Designing an antibody Fv against an Oricola toxin

The target is a toxin from Oricola sp., or possibly one domain of it. The site combines a helical face rich in aromatic side chains, strands adjoining a short glycine-arginine loop, and another loop bearing leucine and methionine.

Target sequence: MAKYQFSKLAERDLEDIADYTVMNFGVFKTREYKALLIQSAKTAANFPSIGRPYTTEHGRIFQRFNVGRHVLFYQPTEQGIFIVRVLHLMMDFDQYLD

Starting Fv: VH: QVQLQQSGAELVRPGTSVKISCKASGYFANYYFIGWVKQRPGHGLEWIGDILLILDMTNYNEKFKGKATLTADTSSSTAYMQLSSLTSEDSAVYFCATGSALTGYWGQGTTLTVSS VL: DIQMTQSSSSFSVSLGDRTTITCKASEDINKYLAWFQQKPGNAPRLLISGASRLQTGVPSRFSGSGSGKDYTLSITSLQTEDVATYYCQQYLSFKPTFGGGTKLEIK

A model of the two together, with the target as the first chain:
Amino acid sequence: MAKYQFSKLAERDLEDIADYTVMNFGVFKTREYKALLIQSAKTAANFPSIGRPYTTEHGRIFQRFNVGRHVLFYQPTEQGIFIVRVLHLMMDFDQYLD
Amino acid sequence: QVQLQQSGAELVRPGTSVKISCKASGYFANYYFIGWVKQRPGHGLEWIGDILLILDMTNYNEKFKGKATLTADTSSSTAYMQLSSLTSEDSAVYFCATGSALTGYWGQGTTLTVSS
Amino acid sequence: DIQMTQSSSSFSVSLGDRTTITCKASEDINKYLAWFQQKPGNAPRLLISGASRLQTGVPSRFSGSGSGKDYTLSITSLQTEDVATYYCQQYLSFKPTFGGGTKLEIK
Repeated sequence: MAKYQFSKLAERDLEDIADYTVMNFGVFKTREYKALLIQSAKTAANFPSIGRPYTTEHGRIFQRFNVGRHVLFYQPTEQGIFIVRVLHLMMDFDQYLD
Repeated sequence: QVQLQQSGAELVRPGTSVKISCKASGYFANYYFIGWVKQRPGHGLEWIGDILLILDMTNYNEKFKGKATLTADTSSSTAYMQLSSLTSEDSAVYFCATGSALTGYWGQGTTLTVSS
Repeated sequence: DIQMTQSSSSFSVSLGDRTTITCKASEDINKYLAWFQQKPGNAPRLLISGASRLQTGVPSRFSGSGSGKDYTLSITSLQTEDVATYYCQQYLSFKPTFGGGTKLEIK
């Protein structure tokens, strides 16, 4: 079983997404959407090539996987993946990845 | 890449209903919000609502509640929009788009003509 | 709802010239602003997101700027294929809204 781990910043990203989603969709839909984001991380851990490469202006390389209105940014590890950030798909990603 | 294919043009009578489809293809197409946009000449673009296919999670513009109903079939990765109680004001081109148009993947448009 | 206003409905501009299209939001949208190009008979095409982030495959003669309520799309060295209607869109809220569009013509 491939491993996946969220960074401290990515955990906060998930909390912020949940807070915003509750205001617009209520608690039940928020739980479903958060579960989808977590399940998508599991999927990426088992199939790390599912993401598309993303290179920042400063040359850092990540994989990105779009889910809903958000993007999982991750890097492969020996045993799976490390999720660096979970950002809204229209954010200026480099400000949050460099 | 996501590709969106919409159903063909419709010519219908006032007072009827119509259902327009938007089939998404590509890896993990069910993970996308599919949004719907109305365009009439002289009225620009109006967002109707969107649906996240895998969760059947919907969000509507209040203006279109009661007019539009969004549904999805996850097994075929297809979003549907039903427009009810049609009037000439509903004659327009209707587009579907990923992420409520935020990712830049749009369907080709479906022309609806409501005519007696 | 957040209203998006494009004050000019149309421009006539010469080939090779620079032009700007403006868009004003009714409240601060914190650069959650997209620009679209639409040619007759086609779906809109995303050019710019985040007020200034140029999308892949969009020519570098397009640029975006702005913050708060006020945003601009600039086209340098105008080409014939740039004849289109340009829409701004805010996506700060779950209810995205579009500007009325600005039609760009060659003269």

Numbering is sequential along each chain and follows no antibody scheme. Structures and outcomes are computed, not measured, with each substitution judged by its predicted interface.

At the start, heavy-chain CDR-H2 lies along target Y33 and L36, while CDR-H1 follows target F65 through R69. Heavy-chain CDR-H3 meets target L89 and M90, and light-chain CDR-L3 extends from target M90 across to Y20 and F25. Each round modifies the best design so far, called the reference.

1. Heavy-chain T103P ranks far worse than the starting design, which remains the reference. The threonine, in CDR-H3, rests against target L89, whereas the proline variant cannot be placed reliably. Proline restricts the backbone and removes an amide hydrogen, so it may distort the loop.

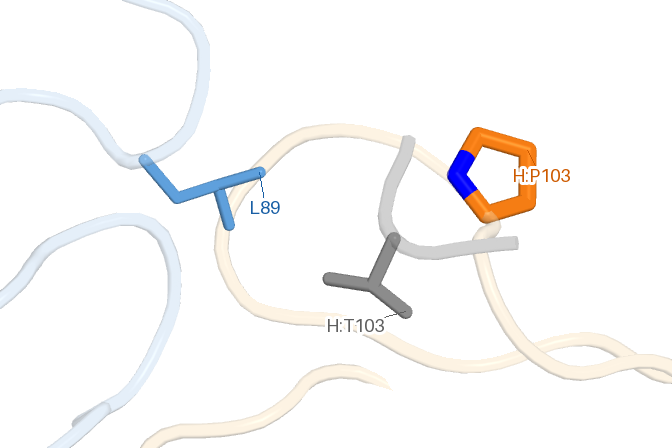
Heavy-chain T103P overlaid on the reference pose near target L89, with the old side chain gray, the new one orange and the target blue. Throughout, dashed lines are the polar contacts of just the one model drawn; the text counts only contacts that most of the models share.

2. With heavy-chain L52I and light-chain Y91R, the modelled interface deteriorates sharply. The leucine touches target Y33, and the tyrosine lies against target H88 and M90, hydrogen-bonding to the latter's backbone. The variant has no dependable pose. A charge may be unwelcome beside methionine, but either substitution could be responsible.

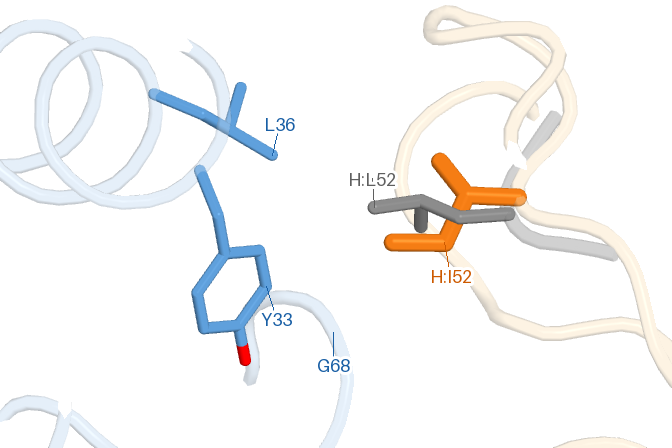
Heavy-chain L52I overlaid on the reference pose, with target Y33, L36 and G68.

3. Heavy-chain L102Y with light-chain F94N underperforms badly in silico. In the reference, the leucine meets target M90 and the phenylalanine sits among target Y20, N24, F25 and R69. The variant's placement is uncertain. Small, polar asparagine probably covers this aromatic patch poorly, though the bulkier tyrosine may contribute.

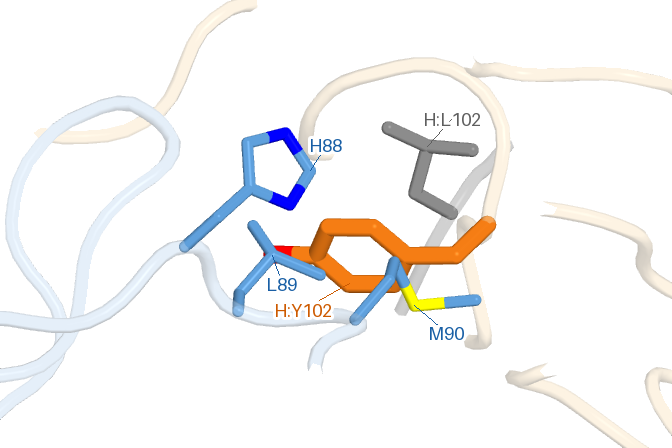
Heavy-chain L102Y overlaid on the reference pose, with target H88, L89 and M90.

4. Pairing heavy-chain Y32L and L55W makes the modelled interaction much weaker. The original tyrosine contacts target N66, and the original leucine lies against target E32 and L36. No convincing complex emerges. Tryptophan may crowd the helix, but its effect cannot be separated from the loss of the CDR-H1 ring.

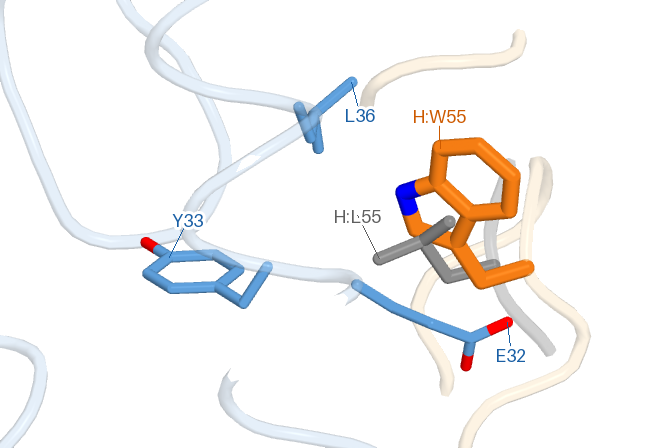
Heavy-chain L55W overlaid on the reference pose, with target E32, Y33 and L36.

5. Heavy-chain F33R plus light-chain L92A ranks far worse. The phenylalanine covers target G68 and R69, while the leucine makes a backbone hydrogen bond to target Y20. The variant finds no settled position. Alanine could in principle keep a backbone bond, so suspicion falls on placing an arginine beside the target's own.

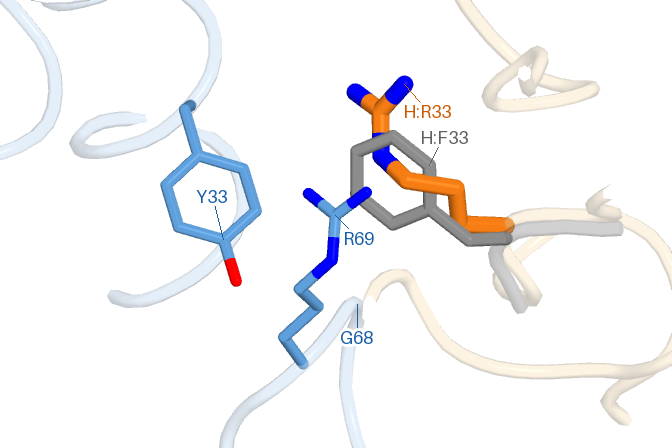
Heavy-chain F33R overlaid on the reference pose, with target Y33, G68 and R69.

6. Heavy-chain Y32H and light-chain R53Y together underperform in silico, so the starting design is still the reference. There, the heavy-chain tyrosine meets target N66, and the light-chain arginine only grazes target M91, D92 and F93. The new pose is too uncertain to show which substitution costs more.

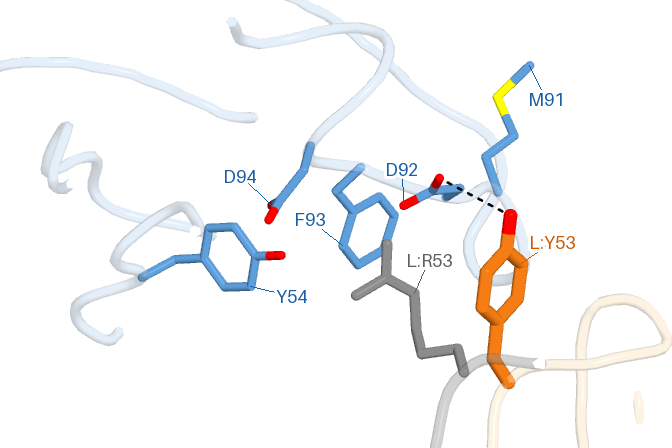
Light-chain R53Y beside target M91, D92 and F93.

7. With light-chain N30S and F94W, the modelled interface improves greatly, and both enter the reference. Light-chain position 30 makes no consistent contact before or after. The tryptophan keeps the phenylalanine's partners, reaches target T21 and Y33 as well, and makes backbone hydrogen bonds to target Y20 and R69. Heavy-chain N59 and S100 gain hydrogen bonds to target N24 and R69, respectively. The larger indole plausibly fills the aromatic patch better, although it is not tested alone.

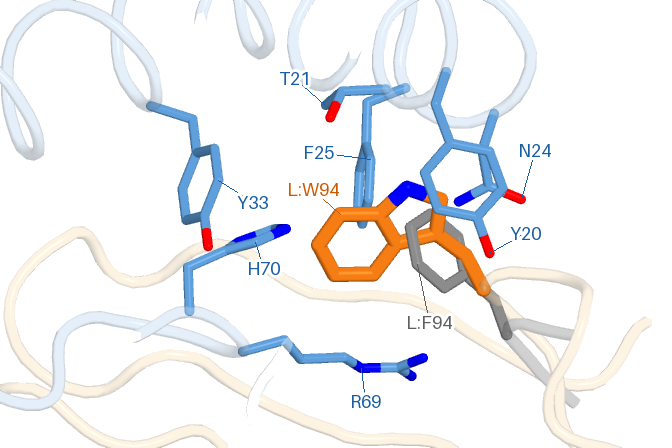
Light-chain F94W among target Y20, T21, N24, F25, Y33, R69 and H70.

8. Heavy-chain L55I ranks worse than the new reference. Both isomers touch target E32 and L36, so the contacts offer no explanation. Branching closer to the backbone may simply fit this helical surface less comfortably.

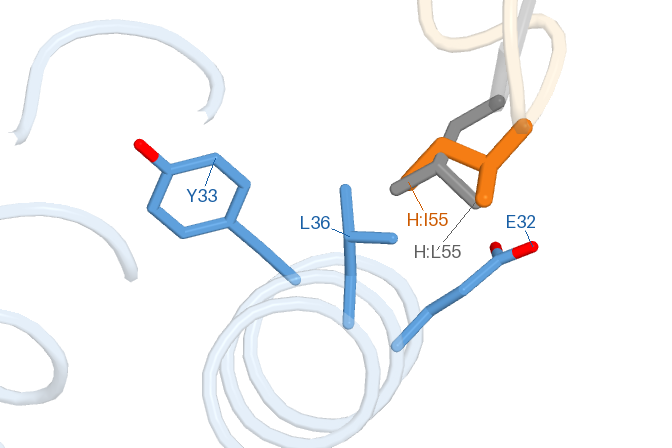
Heavy-chain L55I beside target E32, Y33 and L36.

9. The modelled interaction gets much weaker with heavy-chain F33L. Leucine still reaches target G68 and R69, but the hydrogen bond from heavy-chain S100 to target R69 disappears. A flat aromatic face may support the glycine backbone and position the arginine in a way an aliphatic side chain cannot.

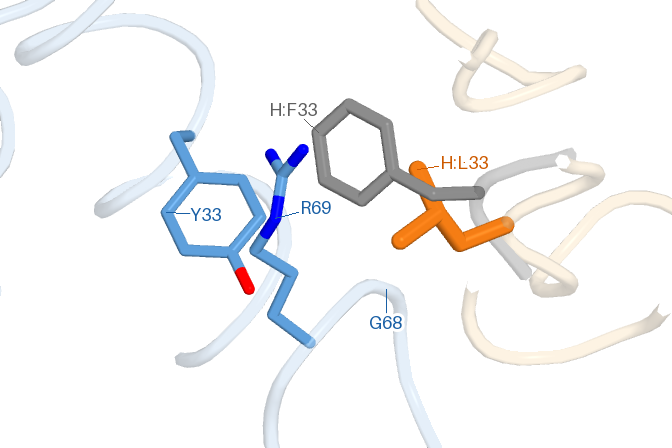
Heavy-chain F33L beside target Y33, G68 and R69.

10. Heavy-chain I54H combined with S100W underperforms by a wide margin in silico. The isoleucine makes a hydrophobic contact with target L36, and the serine hydrogen-bonds to target R69. The variant has no trustworthy placement. Added polarity against the helix, bulk beside the arginine, or both could account for this.

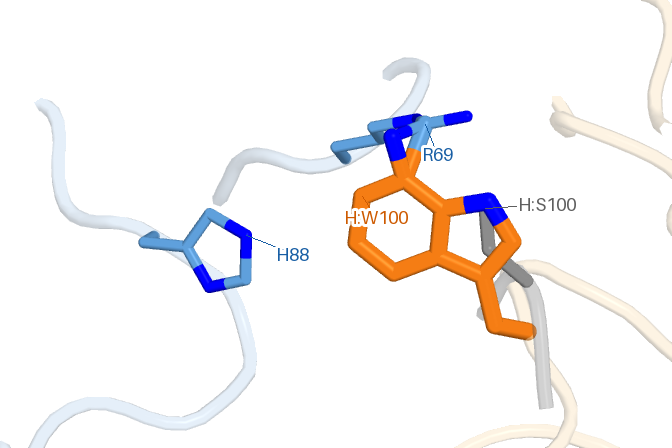
Heavy-chain S100W with target R69 and H88.

11. After heavy-chain N59R, the modelled interface deteriorates severely. This CDR-H2 asparagine hydrogen-bonds to target N24 and leans on target F25, while arginine leaves the complex poorly defined. It is probably too long for the same bond, and it brings positive charge near target R69.

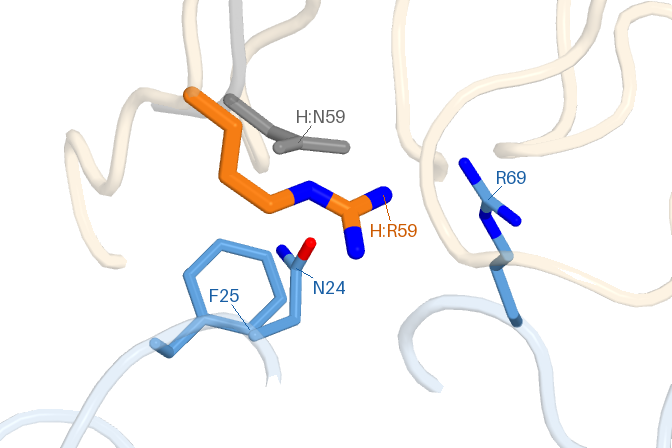
Heavy-chain N59R overlaid on the reference pose, with target N24, F25 and R69.

12. Heavy-chain Y32F ranks far worse. The ring still meets target N66, and elsewhere light-chain R53 loses contact with target D92. Only a hydroxyl has been removed, which suggests it matters, but these contacts do not explain so large a drop.

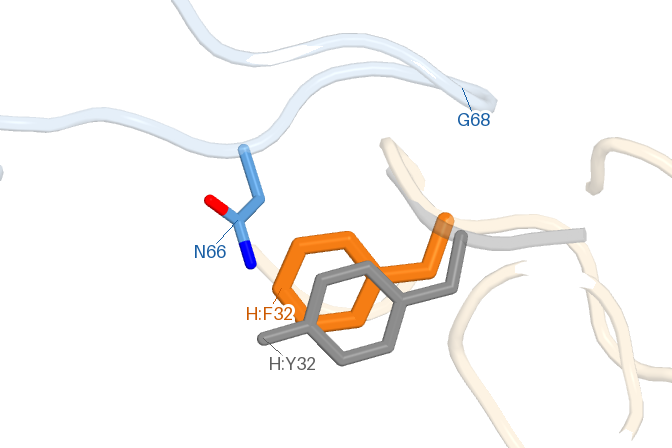
Heavy-chain Y32F beside target N66 and G68.

13. Heavy-chain S100E makes the modelled interaction weaker. Glutamate lies against target R69 and replaces the serine's hydrogen bond with a salt bridge. However, hydrogen bonds vanish between heavy-chain N59 and target N24, light-chain R53 and target M90, and light-chain W94 and target R69. The new charge pair seems to cost more in its surroundings than it returns.

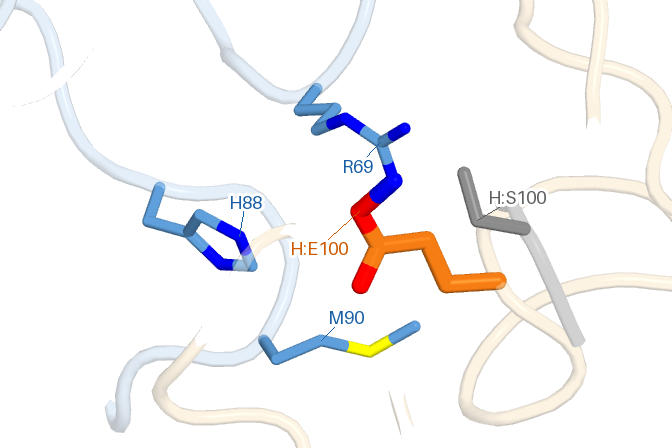
Heavy-chain S100E with target R69, H88 and M90.

14. Heavy-chain F33S underperforms heavily in silico. Without the ring over target G68 and R69, no reliable pose is found. Serine, leucine and, in a paired round, arginine all fare poorly here, consistent with a need for a broad aromatic surface.

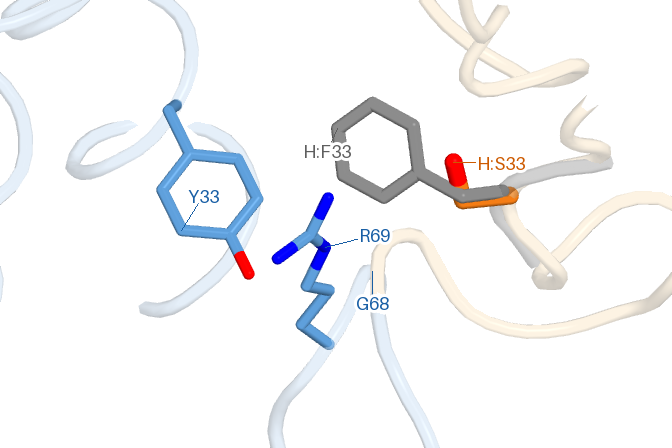
Heavy-chain F33S overlaid on the reference pose, with target Y33, G68 and R69.

15. Light-chain Y91A ranks better and joins the reference. Alanine retains the tyrosine's contact with target M90. Light-chain Y32 now reaches target H88, heavy-chain L102 reaches target L89, and heavy-chain Y31 reaches target S40. In exchange, heavy-chain F28 and M57 release target F65 and K29, respectively, and light-chain R53 loses its bond to the target M90 backbone. Removing the ring may let neighbouring side chains settle around this target loop.

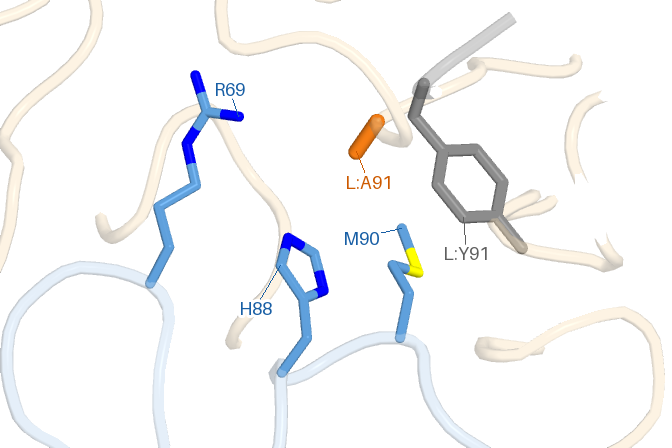
Light-chain Y91A beside target R69, H88 and M90.

16. With light-chain Y32P and L92Y, the modelled interface deteriorates. Proline keeps the old tyrosine's contact with target M90 but loses target H88, while light-chain position 92 retains its backbone bond to target Y20. Heavy-chain F28 regains target F65, and heavy-chain L55 adds a backbone bond to target K29, but the salt bridge from heavy-chain D50 to target R69 breaks. The losses may outweigh the gains, though neither substitution can be singled out.

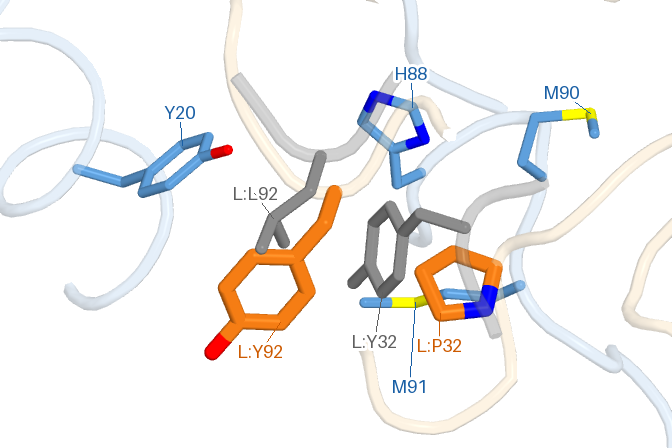
Light-chain Y32P and L92Y with target Y20, H88, M90 and M91.

17. Heavy-chain L102V with light-chain S93E ranks about level with the reference and is not carried forward. The shorter valine gives up the leucine's steady contacts with target L89 and M90. Glutamate keeps the serine's backbone bond to target R69 but not that to target Y20. The lost contacts appear dispensable here, unless the substitutions offset each other.

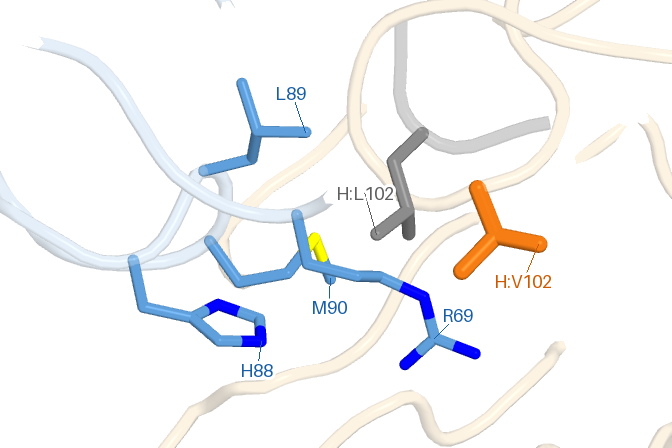
Heavy-chain L102V with target R69, H88, L89 and M90.

18. Heavy-chain S100E with light-chain P96L outperforms the reference in silico, and both are kept. The serine and proline only brush target R69 at this stage. Now leucine rests against that arginine, and glutamate forms a salt bridge with target R52. Heavy-chain L55 gains target Y33, while heavy-chain Y31 loses target S40 and light-chain S93 loses its backbone bond to target Y20. The glutamate's different partner may explain the contrast with round 13, but light-chain positions 91 and 96 also differ, so it cannot take sole credit.

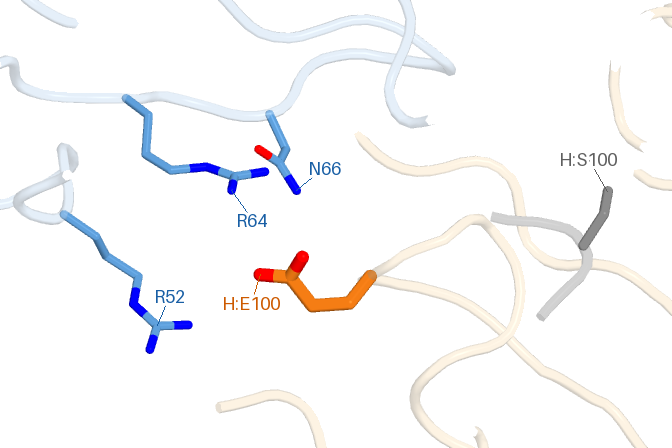
Heavy-chain S100E with target R52, R64 and N66, the earlier binder overlaid on the new pose.

The best design comes from round 18. It carries heavy-chain S100E and light-chain N30S, Y91A, F94W and P96L, ranks far better than the start, and has a confidently predicted interface.

Final Fv: VH: QVQLQQSGAELVRPGTSVKISCKASGYFANYYFIGWVKQRPGHGLEWIGDILLILDMTNYNEKFKGKATLTADTSSSTAYMQLSSLTSEDSAVYFCATGEALTGYWGQGTTLTVSS VL: DIQMTQSSSSFSVSLGDRTTITCKASEDISKYLAWFQQKPGNAPRLLISGASRLQTGVPSRFSGSGSGKDYTLSITSLQTEDVATYYCQQALSWKLTFGGGTKLEIK

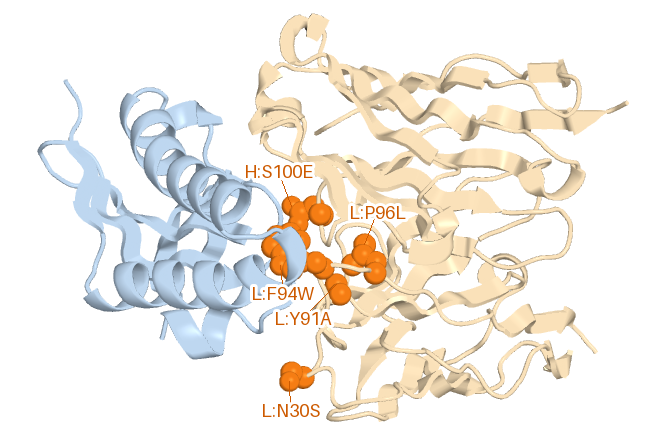
The final complex, with the target pale blue, the binder pale orange and side chains that differ from the start as orange spheres.

The predictions favor a binder that surrounds target R69, with an aromatic ring at heavy-chain 33, a carboxylate at heavy-chain 50 and, in the best design, leucine at light-chain 96. On the adjoining patch around target Y20, F25 and Y33, they favor a large aromatic at light-chain 94, with tryptophan in the best-ranked designs. A compact asparagine at heavy-chain 59 bonds to target N24.

Along target Y33 and L36, the modelled preference is for aliphatic CDR-H2 side chains, with leucine over isoleucine at heavy-chain 55. Tyrosine is preferred at heavy-chain 32, beside target N66. Near target H88 and M90, the favored arrangement is a small residue at light-chain 91 with tyrosine retained at light-chain 32. Glutamate at heavy-chain 100 is favored only in the setting where it reaches target R52, alongside light-chain A91 and L96.

The predictions argue against proline at heavy-chain 103, added positive charge near target R69, and removal of the heavy-chain F33 ring or Y32 hydroxyl. They also disfavor gaining a salt bridge at the expense of the surrounding hydrogen bonds.